The nanobody here covers a patch of an actinomycete YlxR family protein made of three parts: the face of a small β-sheet, a loop running out of that sheet, and one side of a helix. All the structures and outcomes below come from a prediction model, with nothing measured in the lab.

Target sequence: MVSPNRSRKGSARAQPVRTCIGCRDRVTPSELIRIVAVVSGSAVTAVPDPRRSAPGRGAHLHPSLACLELAVRRKAFTRALRVEGQIELAAVKAYLGDPEGSLTSPPDQVSSTTTSPPGGAHR

Starting nanobody: EVQLVESGGGVVQPGGSLRLSCAASGSFSDIIVSAWYRQAPGKQRELVALIDFLGRTASADSVKGRFTISRVNAKDTVYLQMNSLRPEDTALYYCYMILYPGDPLVAYWGQGTLVTVSS

The two are predicted to dock like this:
């Protein structure tokens, strides 16, 4: 049997694919960050899940501010994470900050524990 | 069980400084997010500042340039340096951490530490 190699129709033999909730591209999970909602009382916080081990619904996002903005505009976090009300996105914004430029911190923030993020860290 | 213990609150005059600290104790591994929230009387609790496991930070516009969050990686402790304090900064300040106490990612709150800015 010879199948054309146009679109993925087979089993997920190597790795599953995930859709970025921002740009909607289908890519391997290694290109995306997994984000989960953590609920504590009335606080609902979207956070990165680097172990990919937190239970419940996860959302996947390219680690770029462009994809974050698309996801916010489309209200994709509420839908993907199946939560109601306001979701605090500050942790996701911080994670995506430098090299993409976090706008909620001073521009000259100097981390005493890390160099600048890898992409934009030539300074 | 994981517990967060805040300290450093108190009474200070306008323009003064305080440094809050919060230490996590118990059995856990990676702290993914550490943050300070505050709640003034009659107000909703609001995020003040946050630091993630890569050392990246965010802060509320109302405190930008005045408050700095930091942490010491070898000690599970987060700090909030508060400078140029104003009466509107008067609030109960809560430490908030999201971490792995095992496989699940769980949020924890401190008991709160009171900051009063008055002349």
């Amino acid at each position: 049997m010879v199948s054309p190699n146009r679109s993925r129709k087979g089993s997920a033999r190597a790795q599953p694919v995930r859709t970025c909730i921002g740009c909607r591209d289908r890519v391997t999970p290694s290109e995306l960050i997994r984000i989960v909602a953590v609920v504590s009382g009335s606080a609902v916080t979207a956070v990165p899940d680097p172990r990919r081990s937190a239970p419940g619904r996860g959302a996947h996002l390219h680690p770029s501010l462009a994809c974050l903005e698309l996801a916010v505009r489309r209200k994709a976090f509420t839908r993907a994470l199946r939560v109601e009300g306001q979701i605090e996105l500050a942790a996701v914004k911080a994670y995506l900050g430098d090299p993409e430029g976090s706008l909620t911190s001073p521009p000259d923030q100097v981390s005493s524990t890390t160099t600048s993020p890898p992409g934009g860290a030539h300074r | 069980e994981v517990q967060l213990v805040e300290s450093g609150g108190g009474v200070v005059q306008p323009g003064g400084s305080l440094r809050l600290s919060c230490a996590a104790s118990g059995s856990f591994s990676d702290i993914i997010v550490s943050a300070w929230y505050r709640q003034a009387p009659g107000k909703q609790r609001e995020l003040v500042a946050l630091i993630d496991f890569l050392g990246r930070t965010a802060s509320a516009d109302s405190v930008k340039g005045r408050f700095t969050i930091s942490r010491v990686n070898a000690k599970d402790t987060v700090y909030l340096q508060m400078n140029s304090l104003r009466p509107e900064d008067t609030a109960l300040y809560y430490c908030y951490m999201i971490l792995y106490p095992g496989d699940p990612l769980v949020a924890y709150w401190g008991q709160g530490t009171l900051v009063t800015v008055s002349s």

Numbering runs sequentially along each chain, without an antibody numbering scheme. At the start, the binder's CDR1 lies by the target loop around P50 and R51. CDR2 covers the target helix from A90 to Y95, and CDR3 reaches from the sheet at target V38, T45 and V47 to the loop at D49 through P55. Each round makes substitutions in the best design so far, which I call the template.

## Round 1: S29E/Y96R

S29E/Y96R is expected to hurt badly. In CDR1, the serine's hydrogen bond to target R51 becomes a glutamate salt bridge, which looks reasonable. In CDR3, arginine keeps the tyrosine's hydrogen bond to target T45, but puts a flexible, charged chain against an uncharged stretch of sheet. The binder moves, bringing its V33 onto target A91. Losing the ring is a plausible cause, though the contacts alone don't explain so large a drop. The starting design remains the template.

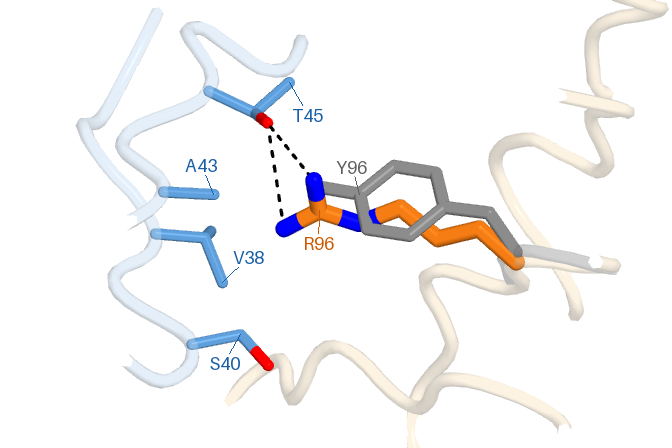
Y96R near target V38, S40, A43 and T45, with the old binder laid onto the new pose; the old side chain is gray, the new one orange and target residues blue. These views use one predicted model apiece and draw its polar contacts as dashes; the text counts only contacts that most of the models share.

## Round 2: L54R/R56G

This CDR2 pair, L54R/R56G, gives a predicted gain. Originally, binder L54 rests against target Y95, while binder R56 lies across A94 and Y95 and hydrogen-bonds to the Y95 backbone. Now R54 provides both the packing against Y95 and the backbone bond, and G56 only grazes A94. The binder settles differently, with its I32 reaching target V47.

Exposed carbonyls at the end of a helix suit arginine, and removing the bulk at 56 may let the loop sit more comfortably. The substitutions can't be credited separately, and both go into the template.

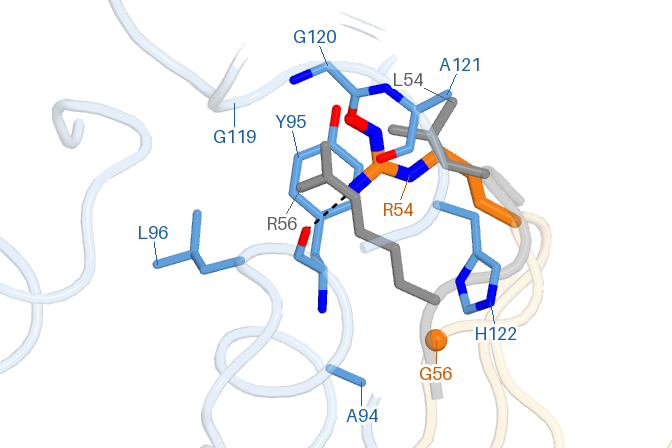
L54R and R56G with target A94, Y95, L96 and the G119–H122 stretch.

## Round 3: T57Y

T57Y leaves predicted binding about where it was. The CDR2 threonine only brushes target A94, S102 and L103. Tyrosine spreads over target G101 through T104 and hydrogen-bonds to the L103 backbone, with some movement of the binder. These residues lie in the target's serine- and proline-rich tail, which is probably flexible, so extra contact there may be worth little. The template keeps T57.

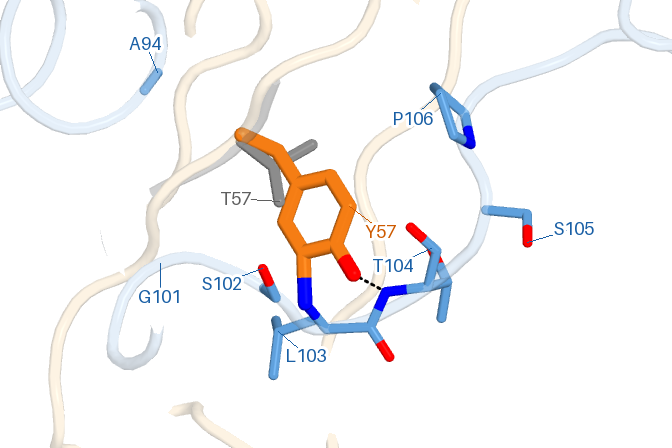
T57Y beside target A94 and G101–P106, with the old binder laid onto the new pose.

## Round 4: D103E

With D103E, the prediction shows no real change. Either acid at this CDR3 position makes only glancing contact with target S53. The charge is the same and the extra methylene finds no new partner, so D103 stays.

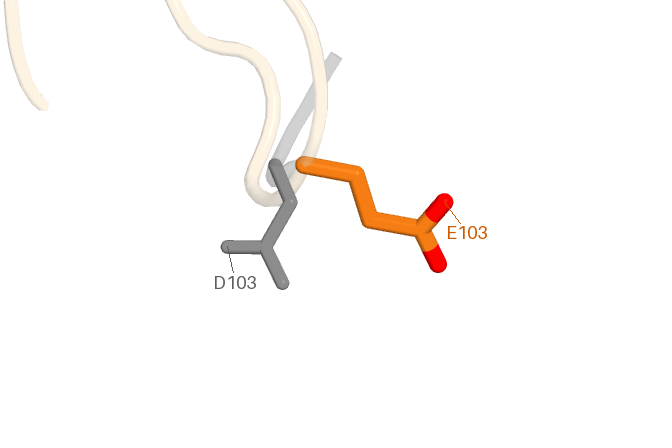
D103E, with no target residue near enough to draw.

## Round 5: R54S/G55Q

R54S/G55Q comes out roughly neutral in the prediction. Serine still touches target Y95 but gives up the arginine's backbone hydrogen bond, and neither glycine nor glutamine at 55 holds a steady contact. Meanwhile, binder V33, D52 and L105 pick up packing against target V47, Y95 and A54, respectively. Those contacts may compensate, and the arginine's bond appears dispensable in this setting. Neither substitution is kept.

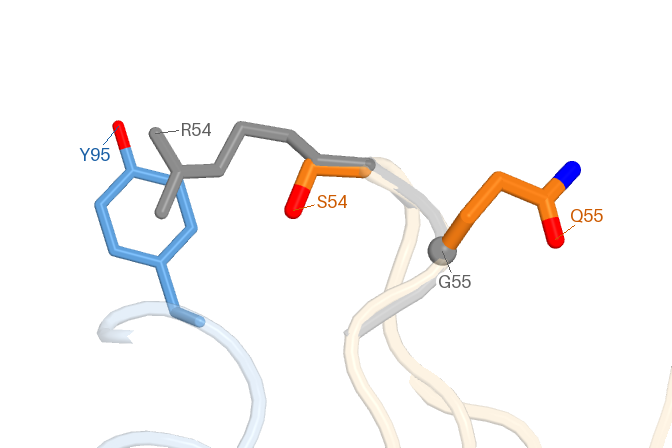
R54S and G55Q near target Y95, with the old binder laid onto the new pose.

## Round 6: T57N/L105W

T57N/L105W is a predicted loss. Asparagine at 57 skims target A94, making even less contact than threonine. In CDR3, L105 sits loosely by the sheet and loop, and tryptophan fills that space against target V36, V38, V47, D49 and A54.

However, the binder shifts. Its D30 loses the salt bridge to target R51, its I32 leaves V47, and its D52 loses a hydrogen bond to the Y95 backbone. The large ring may be buying local contact at the expense of the overall fit. The template is unchanged.

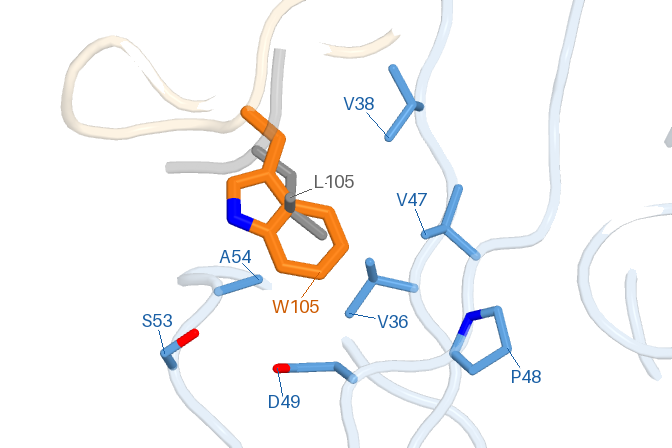
L105W among target V36, V38, V47, P48, D49, S53 and A54.

## Round 7: G56A/Y100F

Making G56A/Y100F is expected to hurt. Binder Y100, in CDR3, hydrogen-bonds to target D49 and lies against R51. Phenylalanine has no hydroxyl for that bond and hardly reaches R51 or S53. In CDR2, the new methyl at 56 presses on target A94. As the binder moves, its R54 gains a bond to the A94 backbone, but its D52 loses the one to Y95. Either substitution could be responsible, and both are dropped.

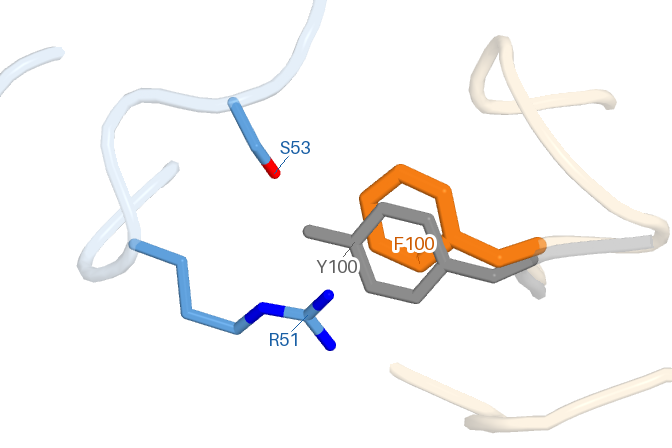
Y100F near target R51 and S53, with the old binder laid onto the new pose.

## Round 8: L50Y/S59N

The model predicts a large loss for L50Y/S59N. Binder L50, in CDR2, fits against target A90 and A91. Tyrosine keeps those contacts and extends to T45, while position 59 has no lasting contact as either serine or asparagine.

In the altered pose, binder I32, V33 and D52 gain packing against target P48, A91 and Y95, respectively. But framework L47 comes off target E88, and the D52 bond to the Y95 backbone goes again. My inference is that tyrosine is too large for this flat alanine patch. The template stands.

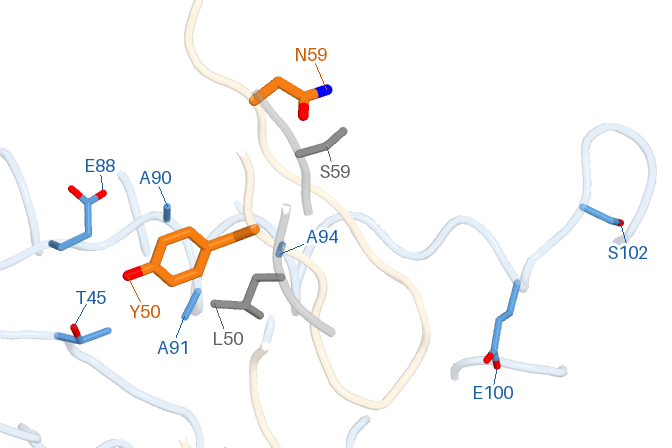
L50Y and S59N with target T45, E88, A90, A91, A94, E100 and S102.

## Round 9: D30Q/G56Y

D30Q/G56Y is expected to hurt a great deal. Neutral glutamine in CDR1 can't reproduce the D30 salt bridge and only grazes target R51. Tyrosine at 56 lies on target A94 and D98, where glycine left room. The binder repositions, gaining a bond from its D103 backbone to target S53 but losing the one from its D52 to Y95. Lost charge pairing and crowding at the helix could both contribute. Neither is carried forward.

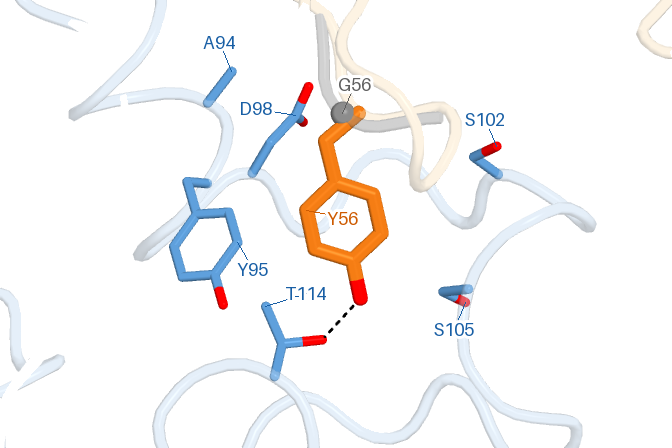
G56Y with target A94, Y95, D98, S102, S105 and T114, with the old binder laid onto the new pose.

## Round 10: Y96T/L105W

For Y96T/L105W, the result is a large predicted loss. The model can't place the binder reliably, so there are no new contacts to interpret. In the template, binder Y96 hydrogen-bonds to target T45, and L105 sits lightly near V36, V38 and V47. Threonine may be too short to replace the tyrosine, and tryptophan has already appeared in one losing pair. The template stays as it is.

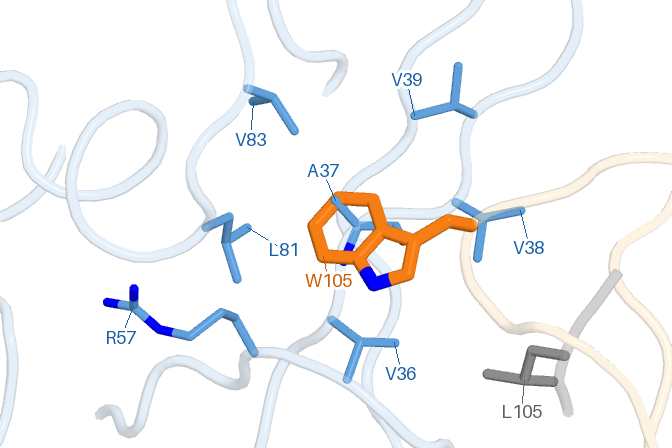
L105W near target V36–V39, R57, L81 and V83, with the variant laid onto the earlier design's pose.

## Round 11: D30E/R54F

A steep predicted loss follows D30E/R54F, and no dependable binding geometry emerges. Glutamate keeps the charge that binder D30 offers target R51, but changes its reach. Phenylalanine can't make the side-chain bond from binder R54 to the target Y95 backbone. Since serine gives up that bond harmlessly in round 5, its absence is an incomplete explanation. Ring bulk or the longer acid may matter. Both are discarded.

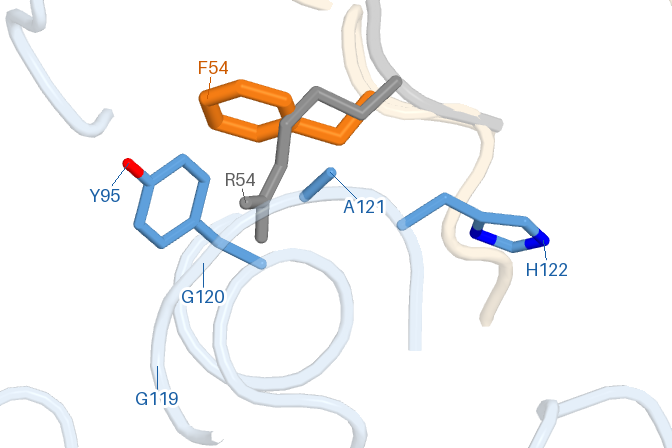
R54F near target Y95 and G119–H122, with the variant laid onto the earlier design's pose.

## Round 12: R54D/Y96L

R54D/Y96L is also expected to hurt severely, with the binder's position left uncertain. Aspartate would put a negative charge where arginine meets the target Y95 backbone, an unfavorable match for the end of a helix. Leucine can't hydrogen-bond to target T45 as binder Y96 does. Each replacement of Y96 has accompanied a large loss, though always with a second substitution. The template keeps both original residues.

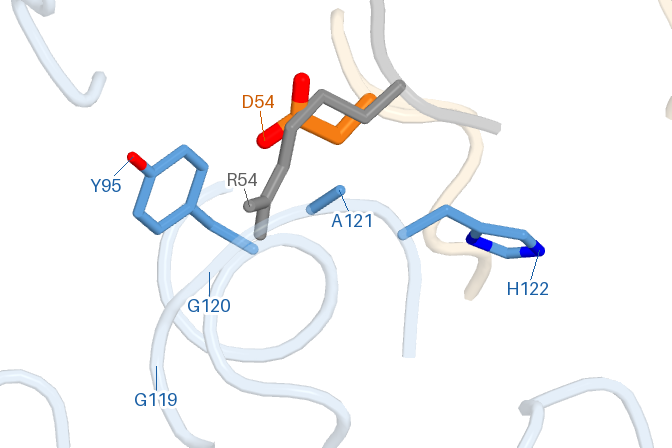
R54D near target Y95 and G119–H122, with the variant laid onto the earlier design's pose.

## Round 13: G55S

G55S makes little predicted difference. The CDR2 glycine has no stable partner, and serine merely brushes target S102. The binder moves, and its R54 loses the bond to the target Y95 backbone without an evident penalty. Together with round 5, this suggests that position 55 is tolerant and contributes little. Glycine is retained.

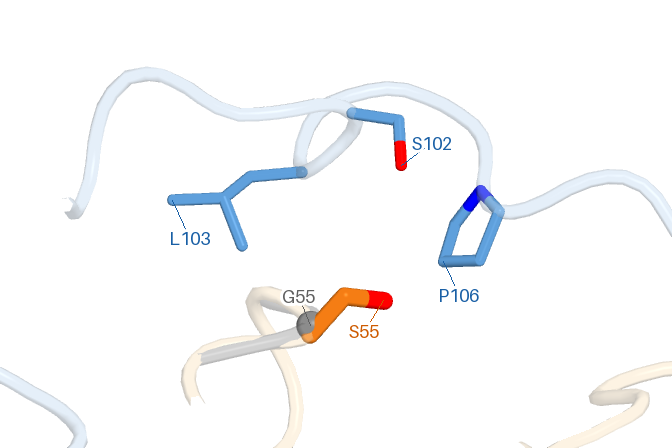
G55S near target S102, L103 and P106, with the old binder laid onto the new pose.

## Round 14: S29D/A58V

S29D/A58V is expected to help. In this template, binder S29 is only just in contact with target R51, whereas aspartate lies against it and forms a salt bridge alongside D30. In CDR2, alanine at 58 hardly reaches the helix, while valine nestles against target A90, K93 and A94. The bond from binder R54 to the Y95 backbone is lost.

Both substitutions turn marginal contacts into complementary ones, so either may supply the gain. Glutamate at 29 also forms a salt bridge in round 1, so that bridge alone doesn't guarantee a benefit. Both join the template.

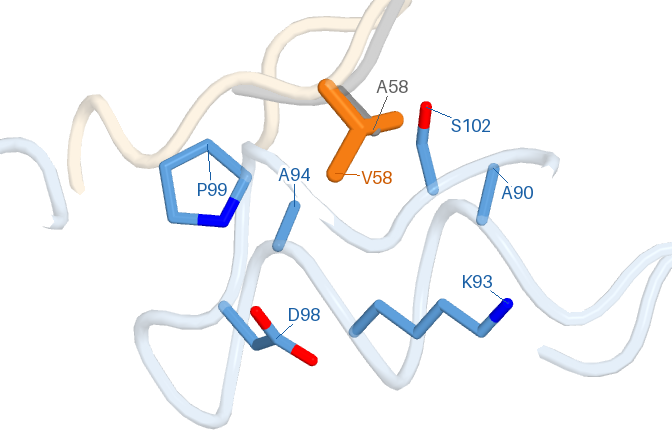
A58V with target A90, K93, A94, D98, P99 and S102, with the old binder laid onto the new pose.

## Round 15: P104A

On its own, P104A brings a predicted gain. The CDR3 proline contacts target A54 and P55, and alanine keeps only P55. Next door, however, binder D103 trades a side-chain bond to target S53 for one through its backbone, and gains a backbone-to-backbone bond with A54. Binder R54 also switches from the target Y95 side chain back to its backbone.

Proline restricts the main chain, so removing it probably lets CDR3 line up better with the target loop. A104 goes into the template.

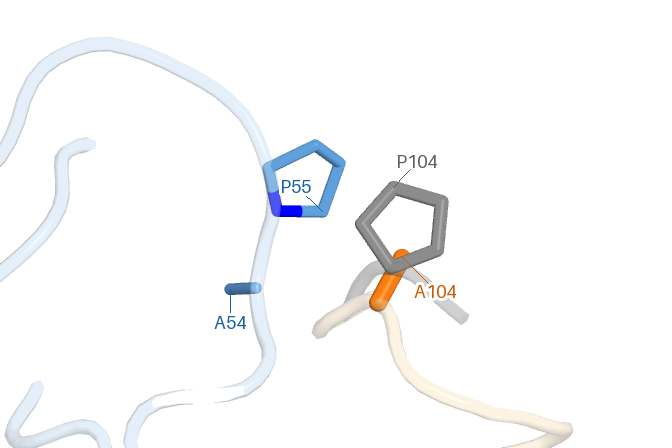
P104A beside target A54 and P55.

## Round 16: D52L/R54M

The CDR2 substitutions D52L/R54M amount to a predicted loss. Binder D52 and R54 each hydrogen-bond to the target Y95 backbone, which neither new side chain can do. Leucine instead contacts target P48, A91, A94 and Y95, and methionine stays against Y95. Binder L105 and W109 also gain packing against target V47 and A43, respectively. The added nonpolar contact apparently fails to repay the lost polar bonding, and the template holds.

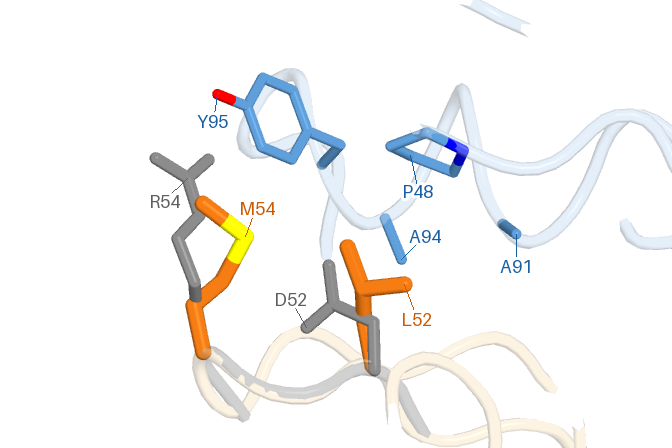
D52L and R54M with target P48, A91, A94 and Y95, with the old binder laid onto the new pose.

## Round 17: I32L/G56A

I32L/G56A is expected to hurt. Leucine in CDR1 touches target V47 and P50 just as isoleucine does, and alanine at 56 again presses on target A94. The binder shifts: its D52 loses the Y95 backbone bond, its I98 leaves V47, and its A104 leaves P55. That D52 bond disappears in every variant that enlarges G56, which suggests crowding, although the leucine may contribute here. Neither substitution is kept.

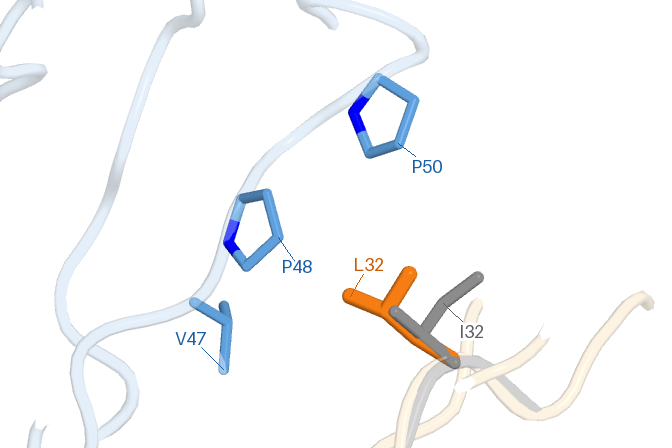
I32L near target V47, P48 and P50, with the old binder laid onto the new pose.

## What the predictions favor

The best design is the round 15 template, carrying S29D/L54R/R56G/A58V/P104A. It shows a large predicted gain over the start, with a confidently modelled interface.

Final nanobody: EVQLVESGGGVVQPGGSLRLSCAASGSFDDIIVSAWYRQAPGKQRELVALIDFRGGTVSADSVKGRFTISRVNAKDTVYLQMNSLRPEDTALYYCYMILYPGDALVAYWGQGTLVTVSS

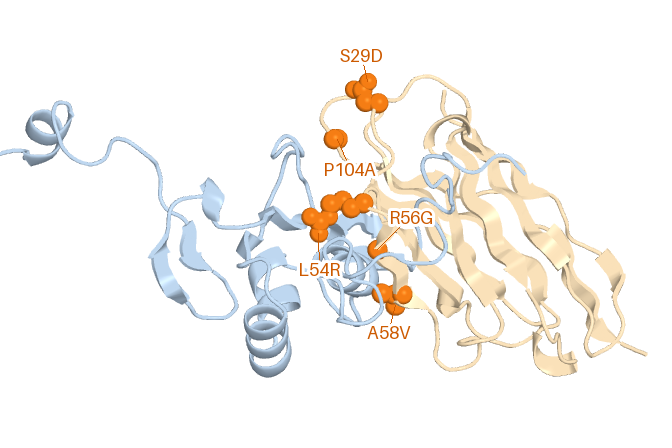
The final complex, with the target pale blue, the binder pale orange and side chains that differ from the start as orange spheres.

At the target loop, the predictions favor short acids at binder 29 and 30 facing R51, and tyrosine at 100 to bond with D49. Alanine at binder 104 does better than proline, probably by allowing backbone pairing with target S53 and A54.

On the sheet, they favor keeping binder Y96 for target T45, with I32 and I98 covering V47 and its neighbors. Binder L105 fares better than the variants containing tryptophan there.

Along the helix, the favored arrangement puts modest aliphatic side chains, binder L50 and V58, against the target's alanines, with F53 between target P50 and Y95. Binder D52 bonds to the Y95 backbone, and every variant seen to lose that bond is a predicted loss. Position 56 is best left as glycine, while 54 accommodates arginine or, alongside Q55, serine.

Most substitutions come in pairs, so these individual preferences remain inferences. Overall, the predictions argue against adding bulk at binder 50, 56 or 105, stripping polar groups from 52, 96 or 100, or chasing contacts with the target's tail.